Engineer: The target is a nuclear transport factor 2 family protein from Gammaproteobacteria: MDESHCRHLIEHYLQAYNRFDIDAMLAVLAHNVRFENHSGGQLTMVTEGIDAFGELARQSAPLFREREQRLLELIFKDGVVLASIGWRGVFAQDIPDGPGAGTELALQGHSEFAFEDGRIVRIVDRS

The starting nanobody, numbered sequentially rather than by an antibody scheme, is: EVQLLESGGGEVQPGGSLRLSCAASGFTFSYYKMSWYRQAPGKQREWVSTIYISGSTYYAESVKGRFTISRDNAKNTLYLQMSSLRAEDTAVYYCAKPLVNPIDFSGSDYNFWGQGTLVTVKP

A model of the two together, with the target as the first chain:
Amino acid sequence: MDESHCRHLIEHYLQAYNRFDIDAMLAVLAHNVRFENHSGGQLTMVTEGIDAFGELARQSAPLFREREQRLLELIFKDGVVLASIGWRGVFAQDIPDGPGAGTELALQGHSEFAFEDGRIVRIVDRS
Amino acid sequence: EVQLLESGGGEVQPGGSLRLSCAASGFTFSYYKMSWYRQAPGKQREWVSTIYISGSTYYAESVKGRFTISRDNAKNTLYLQMSSLRAEDTAVYYCAKPLVNPIDFSGSDYNFWGQGTLVTVKP
Repeated sequence: MDESHCRHLIEHYLQAYNRFDIDAMLAVLAHNVRFENHSGGQLTMVTEGIDAFGELARQSAPLFREREQRLLELIFKDGVVLASIGWRGVFAQDIPDGPGAGTELALQGHSEFAFEDGRIVRIVDRS
Repeated sequence: EVQLLESGGGEVQPGGSLRLSCAASGFTFSYYKMSWYRQAPGKQREWVSTIYISGSTYYAESVKGRFTISRDNAKNTLYLQMSSLRAEDTAVYYCAKPLVNPIDFSGSDYNFWGQGTLVTVKP
């Protein structure tokens, strides 16, 4: 799959995330998609399959009244795409031991995307 | 629906031992790192220990060498073995699961919490 197609899938996914459109996010994912989150070099969470990913996405979306993933840079290497992402969110509710409703949080991170059969098959978030 | 149910708290003499359990349901337990936190009266909730998916374990300095975190993925249960208990260990102990959202880095820093179990170390 060429770089233009990979960019299109990633941009579609991030735009759907930004507008809280879970179905549109899932539309570009493979049925067997794997998601990993790494923090401080440790694997903190993984999902396997589009159903588990979708469930998590739906549970988490109402936590924010605003959210945005801004694509800063894409690097294409060996069939994988490395994205630098600026994330921001405004919480819709109080987070236990965390920010109160209306608090804005901004973070930077990196996402690795892999592709299979014209769909995103793996997402690895690192921060 | 995510549920975390802590148990095993109670009263204990100084130097004693307790084993806390956290029964988890509503999610695939083996997919997540898991943690224990505690909150003493009038104080902020503080981190106690974490076990990662790899099996690696980490501890707050105040409990290192006295507490052991473990998990049984087949039983969806997190454990905290507490030994050499001291008065300052008196607190409500909470099981914690990361509040993680796909492509949303903020979830790693926040938790879904259980109801807690009270540990009282007698003076």

Analyst: All structures and effects of sequence changes here are inferred from predictions, not measured.

Engineer: Would replacing Y with I at position 52 and I with D at position 53, in the binder's CDR2, help or hurt the interaction?

Analyst: Hurt, by the prediction, so the starting design stays as the reference. There, binder Y52 rests against target Q42 and T44, and binder I53 against target L43, T44 and M45. The variant cannot be placed reliably. A charge beside leucine and methionine is a plausible cost, but this step does not separate the replacements.

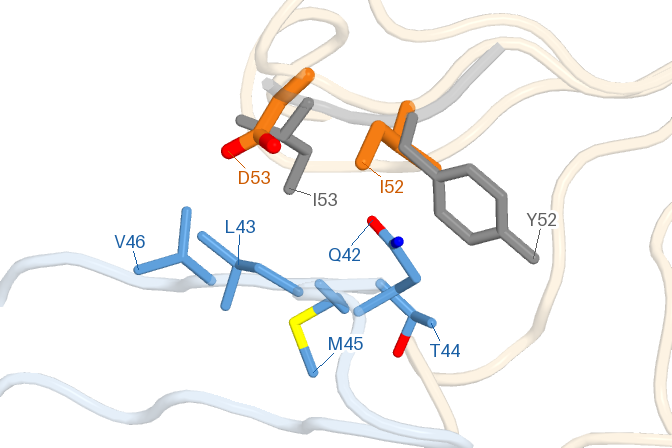
Y to I at position 52 and I to D at position 53, overlaid on the earlier pose, with old side chains gray, new ones orange and target Q42 to V46 blue. Each close-up shows one of several predicted models, with close polar atoms joined by dashes; only those that persist from model to model count as bonds in the text.

Engineer: What is the outlook for complex formation with I to S at position 53 and Y to W at position 110?

Analyst: It is predicted to be disfavoured, and the reference stands. Serine removes most of the hydrocarbon that meets target L43 and M45, while tryptophan enlarges a CDR3 ring lying against target I95, G98 and P99. Either could be responsible, and there is no dependable pose to inspect.

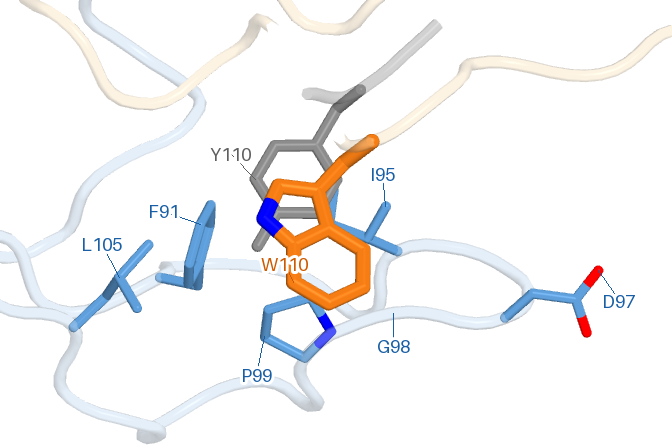
Y to W at position 110, with target F91, I95, D97, G98 and P99.

Engineer: Does D to W at position 104, in CDR3, cost us anything in binding?

Analyst: No, it gains predicted binding and becomes the reference. The aspartate hydrogen-bonds to target Y17 and sits among the rings of Y17, F64 and W87. The tryptophan meets target I85, W87, L107 and G109. The pose shifts, and binder N101, P102 and I103 lose their respective contacts with target S60, F35 and Q69. A large ring presumably suits this hydrophobic region enough to outweigh those losses, since it avoids the cost of stripping water from a charge.

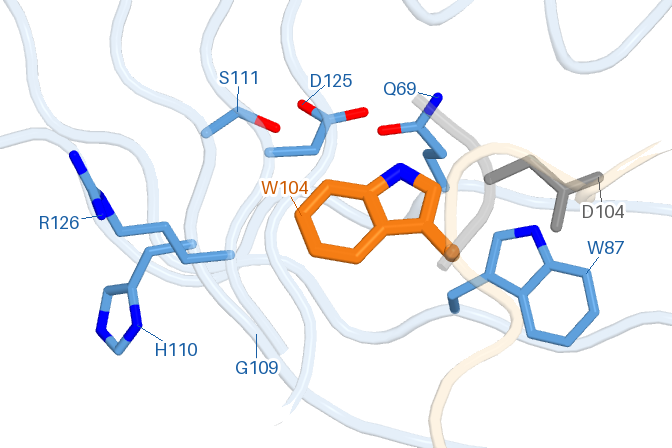
D to W at position 104, with target Q69, W87, G109, H110 and D125.

Engineer: A colleague thinks I to Y at position 103 binds more poorly than the reference. Is that true?

Analyst: No, it is predicted to bind more strongly, and it is carried forward. In the shifted pose, the isoleucine lies against target D125. The tyrosine reaches target Y17, M25, F53 and A57, a largely nonpolar pocket that seems well suited to a ring, and its backbone hydrogen-bonds to target W87. Nearby in CDR3, V100 gains a backbone hydrogen bond to target S60, while N101 and P102 settle against target F64 and F35.

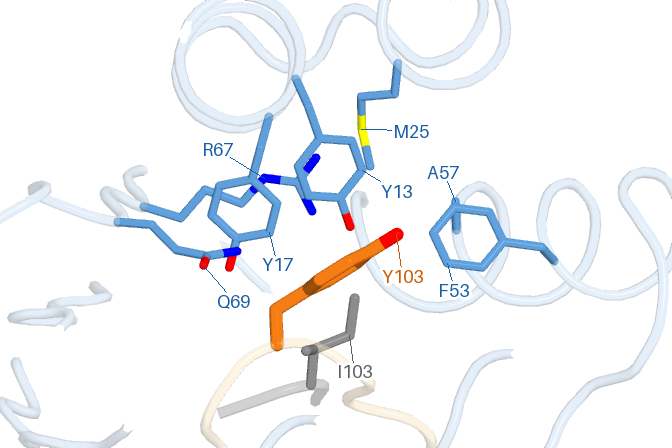
I to Y at position 103, with target Y17, M25, F53 and A57.

Engineer: Can you tell me whether Y to H at position 52 improves or worsens binding?

Analyst: It worsens predicted binding greatly, so the tyrosine stays. That CDR2 ring leans on target Q42, and with histidine no trustworthy pose emerges. A smaller, more polar ring may cover the surface less well, though so modest a contact hardly explains the size of the drop.

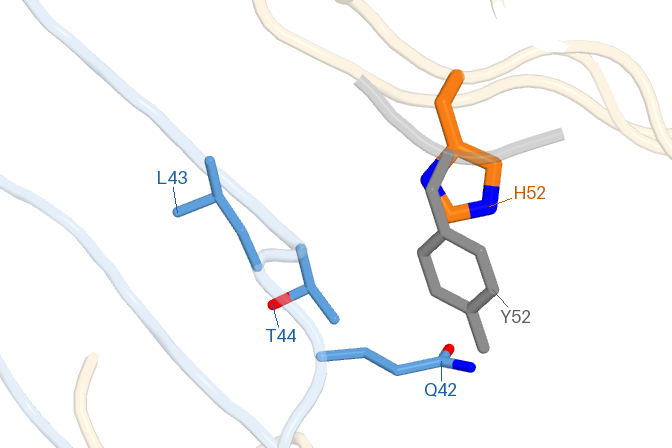
Y to H at position 52, with target Q42, L43 and T44.

Engineer: Following F to P at position 105, how does the binder compare with the reference?

Analyst: It is expected to bind comparably, and the reference is unchanged. Phenylalanine touches target F91, whereas proline touches target L107. Binder Y103 gains a hydrogen bond to target Q69 and contact with G109, but binder V100 loses its bond to target S60 and binder P102 leaves target L56. The gains and losses along CDR3 appear to cancel.

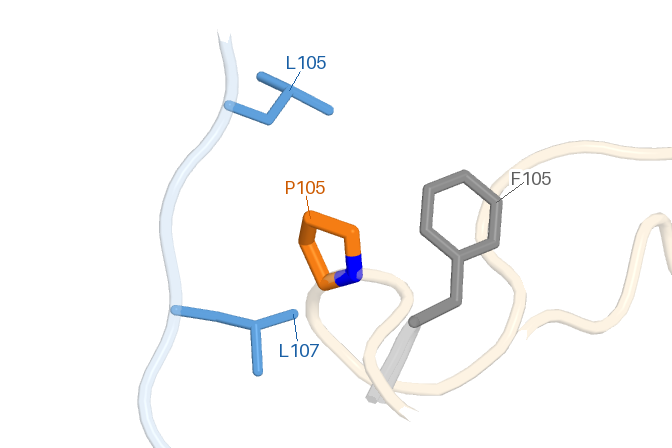
F to P at position 105, with the old binder overlaid on the new pose beside target L105 and L107.

Engineer: Would Y to L at position 103 help or hurt?

Analyst: It is predicted to hurt badly, so it is dropped. Leucine still meets target Y17, F53 and A57, but trades M25 for F35, and its backbone bonds to target Y17 and Q69 instead of W87. Binder V100 and N101 let go of target S60 and F64, although new contacts appear elsewhere, including a hydrogen bond from binder S108 to target S39. These exchanges do not clearly explain the loss. My inference is that a flat aromatic ring fits here better than a branched aliphatic chain.

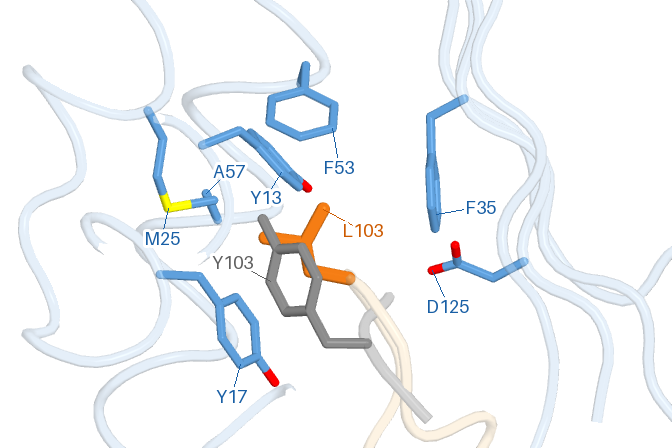
Y to L at position 103, with target Y17, M25, F35, F53 and A57.

Engineer: What happens to complex formation with Y to F at position 103 and S to G at position 106?

Analyst: It is predicted to be favoured, and this pair becomes the reference. Phenylalanine keeps a ring against target Y17 and F53, with backbone hydrogen bonds to target Y17 and W87. Glycine gives up the serine's hydrogen bond to target S127 and only grazes L107, while binder V100 loses its bond to target S60. Shedding a hydroxyl in a nonpolar pocket could help, as could a more flexible loop, but neither replacement can be credited alone.

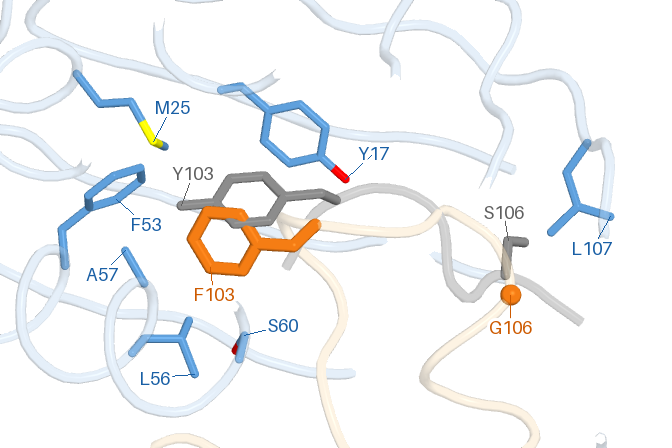
Y to F at position 103 and S to G at position 106, with target Y17, M25, F53 and L107.

Engineer: Do Y to S at position 31 and N to P at position 101 cost us any binding?

Analyst: Yes, much of the predicted binding is lost, and neither is kept. In CDR1, Y31 pairs backbone to backbone with target V46, lies over V46 and T47, and hydrogen-bonds to the backbone of target E48. Serine keeps the pairing and adds a bond to the V46 backbone, but loses the rest. In CDR3, the asparagine only brushes target F35, whereas proline meets target S60, L63 and F64. The missing ring or the stiffer loop could each be at fault.

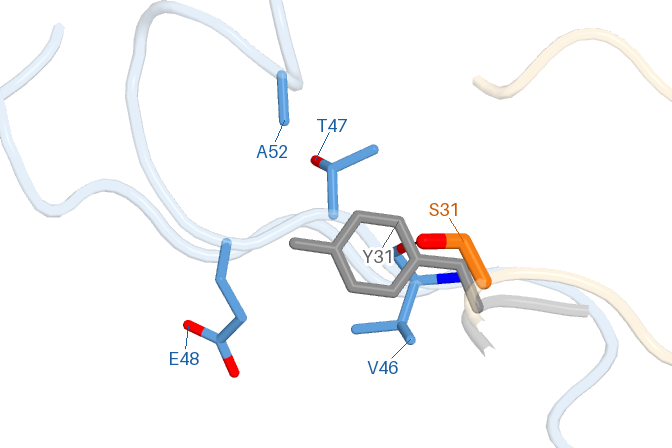
Y to S at position 31, with target V46, T47, E48 and A52.

Engineer: My colleague expects weaker binding from I to E at position 53. Do you agree?

Analyst: Yes, modelled binding is far weaker, and the reference holds. The isoleucine covers target L43, T44 and M45, and the glutamate variant has no convincing placement. This step isolates the position, suggesting that a negative charge is poorly tolerated against this mostly hydrophobic patch of strand.

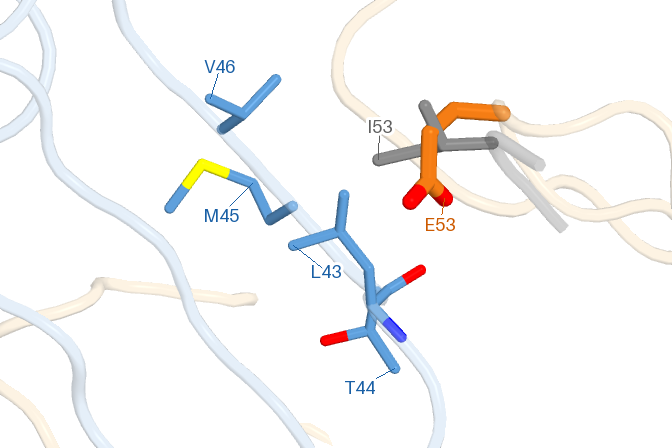
I to E at position 53, overlaid on the earlier pose beside target L43, T44, M45 and V46.

Engineer: Does Y to K at position 31 improve or worsen binding?

Analyst: It worsens it sharply in the prediction, so the tyrosine remains. Lysine leaves target V46 to E48 for a salt bridge with target E55 and a backbone hydrogen bond to Q59. The pose shifts: binder Y32 loses target M45, and binder K33 loses its backbone pairing with target T44. That lysine finds another bond to T44, and binder Y52 reaches target M45 and V46, but the new contacts apparently cannot replace the original alignment along the strand.

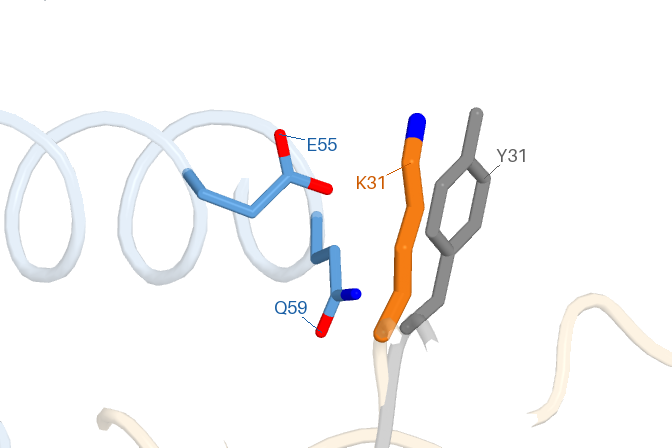
Y to K at position 31, with the old binder overlaid on the new pose beside target E55 and Q59.

Engineer: After Y to D at position 31 and I to S at position 53, how does the binder compare?

Analyst: It is predicted to bind far worse than the reference, which stays. The original side chains together cover target L43 to T47, and the variant's position is too uncertain to assign contacts. Small polar residues probably leave that strand poorly covered, though their separate shares are unknown.

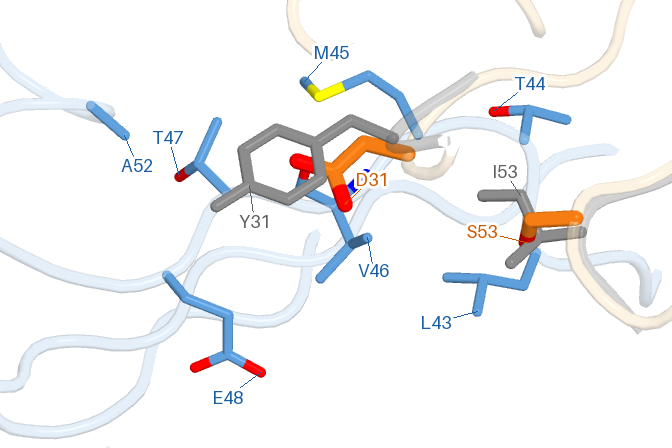
Y to D at position 31 and I to S at position 53, overlaid on the earlier pose beside target L43 to E48.

Engineer: Would N to L at position 111 help or hurt the interaction?

Analyst: Hurt, according to the prediction, so the asparagine is retained. Either CDR3 residue only skims target P96. Elsewhere, binder Y31 loses its hydrogen bond to the backbone of target E48, but the local contacts do not explain the result.

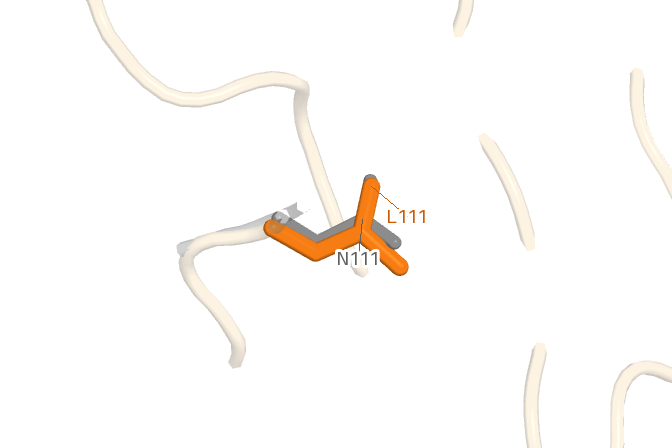
N to L at position 111, with no target residue near enough to be drawn.

Engineer: How does F to P at position 105 affect complex formation in the present reference?

Analyst: Complex formation is predicted to be favoured, making this the new reference. Here the phenylalanine lies against target I85, W87, G109, H110, D125 and S127, while proline meets target W87, L107 and Q108. Binder G106 gains a backbone hydrogen bond to target S127, and binder Y110 reaches target D97. Framework R45 loses its salt bridge to that aspartate, and binder I53 loses touch with target T44.

The same replacement is about neutral alongside binder Y103 and S106, so its value depends on its neighbours. Proline may set a loop shape that F103 and G106 can accommodate.

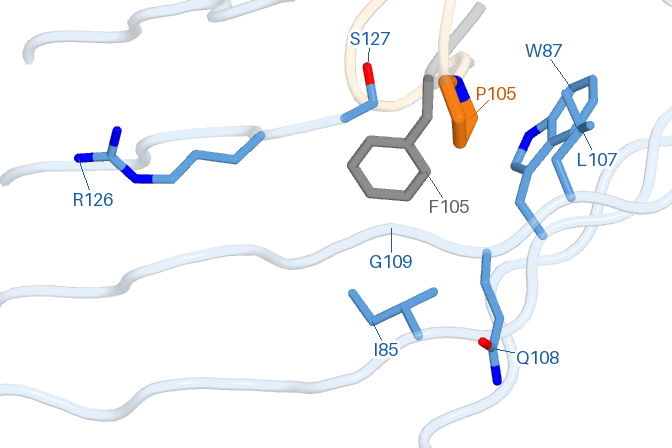
F to P at position 105, with target W87, L107, Q108 and S127.

Engineer: Does F to R at position 103 cost us anything?

Analyst: Yes, the predicted loss of binding is large, and phenylalanine stays. In this reference its ring lies against target Q69, I85, W87, G109, H110 and D125, much of the surface that binder F105 has vacated, with backbone hydrogen bonds to target Y17, W87 and D125. Arginine yields no reliable pose. Even with an aspartate nearby, the site seems to prefer an aromatic ring to a long charged chain.

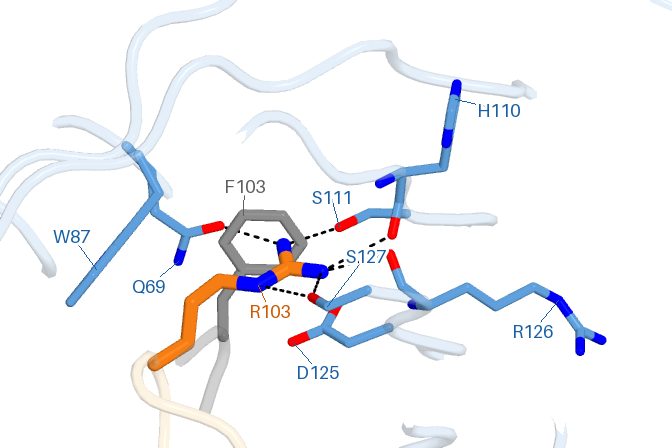
F to R at position 103, with target Q69, W87, H110 and D125.

Engineer: My colleague suspects that Y to N at position 31 with S to H at position 108 binds more poorly. What is your view?

Analyst: The prediction agrees, and the pair is not kept. Asparagine holds on to target V46 but loses the tyrosine's contacts with T47 and E48. In CDR3, the serine touches target T44, whereas histidine finds no lasting partner. Binder R45 and I53 regain target D97 and T44, but binder W104, G106 and Y110 lose contacts with target I95, S127 and D97, respectively. The decline fits a preference for tyrosine at 31 without isolating it.

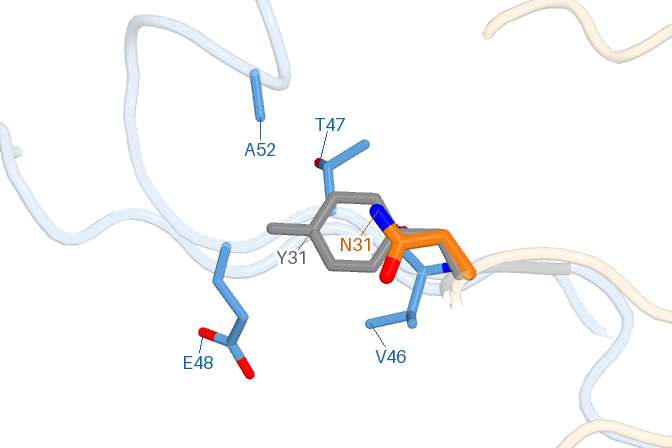
Y to N at position 31, with target V46, T47, E48 and A52.

Engineer: Does D to Y at position 109 improve or worsen binding?

Analyst: It worsens computed binding greatly, leaving the reference in place. The aspartate makes only glancing contact with target S39, and tyrosine has no consistent contact. Binder S108 gains a hydrogen bond to target S39, while binder W104 loses target I95 and binder G106 its bond to target S127. The direct contacts explain little, so the aspartate may instead support the shape of CDR3.

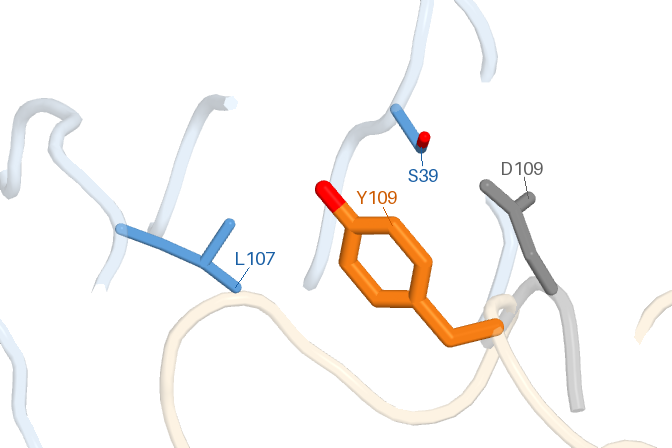
D to Y at position 109, with target S39 and L107.

Engineer: Which design ranks best overall?

Analyst: The current reference, which has a confidently modelled interface and is predicted to bind far better than the start. It carries I to F at position 103, D to W at position 104, F to P at position 105 and S to G at position 106: EVQLLESGGGEVQPGGSLRLSCAASGFTFSYYKMSWYRQAPGKQREWVSTIYISGSTYYAESVKGRFTISRDNAKNTLYLQMSSLRAEDTAVYYCAKPLVNPFWPGGSDYNFWGQGTLVTVKP

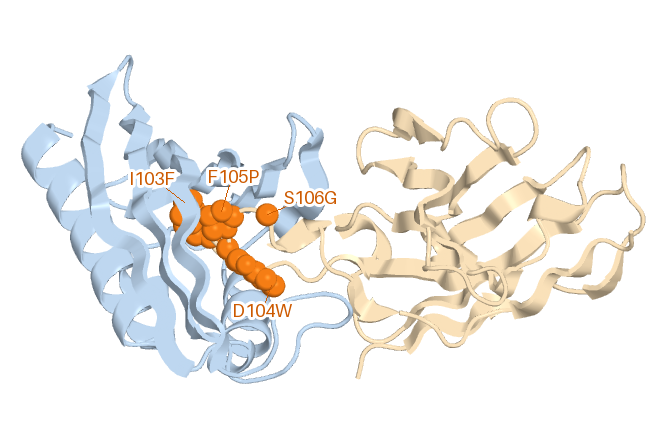
The whole final complex, with the target pale blue, the binder pale orange and side chains that differ from the start as orange spheres.

Engineer: What does this target want from a binder?

Analyst: The predictions favour aromatic CDR3 residues in the hydrophobic region between the target's helices and sheet. Binder F103 lies against target I85, W87 and H110, and binder W104 against target F64, W87, F91 and I95. Proline at 105 helps when F103 and G106 accompany it, so the loop is best judged as a unit.

They also favour a close fit along the target strand from Q42 to E48. The backbones of binder Y31 and K33 pair with target V46 and T44, while tyrosines at 31 and 52 and hydrophobic isoleucine at 53 cover the strand.

They disfavour the charged residues tried at binder positions 31, 53, 103 and 104, histidine at 52 and aliphatic chains at 103. They also favour keeping binder D109 and N111, where bulkier or more hydrophobic replacements lower predicted binding even though the original residues scarcely reach the target.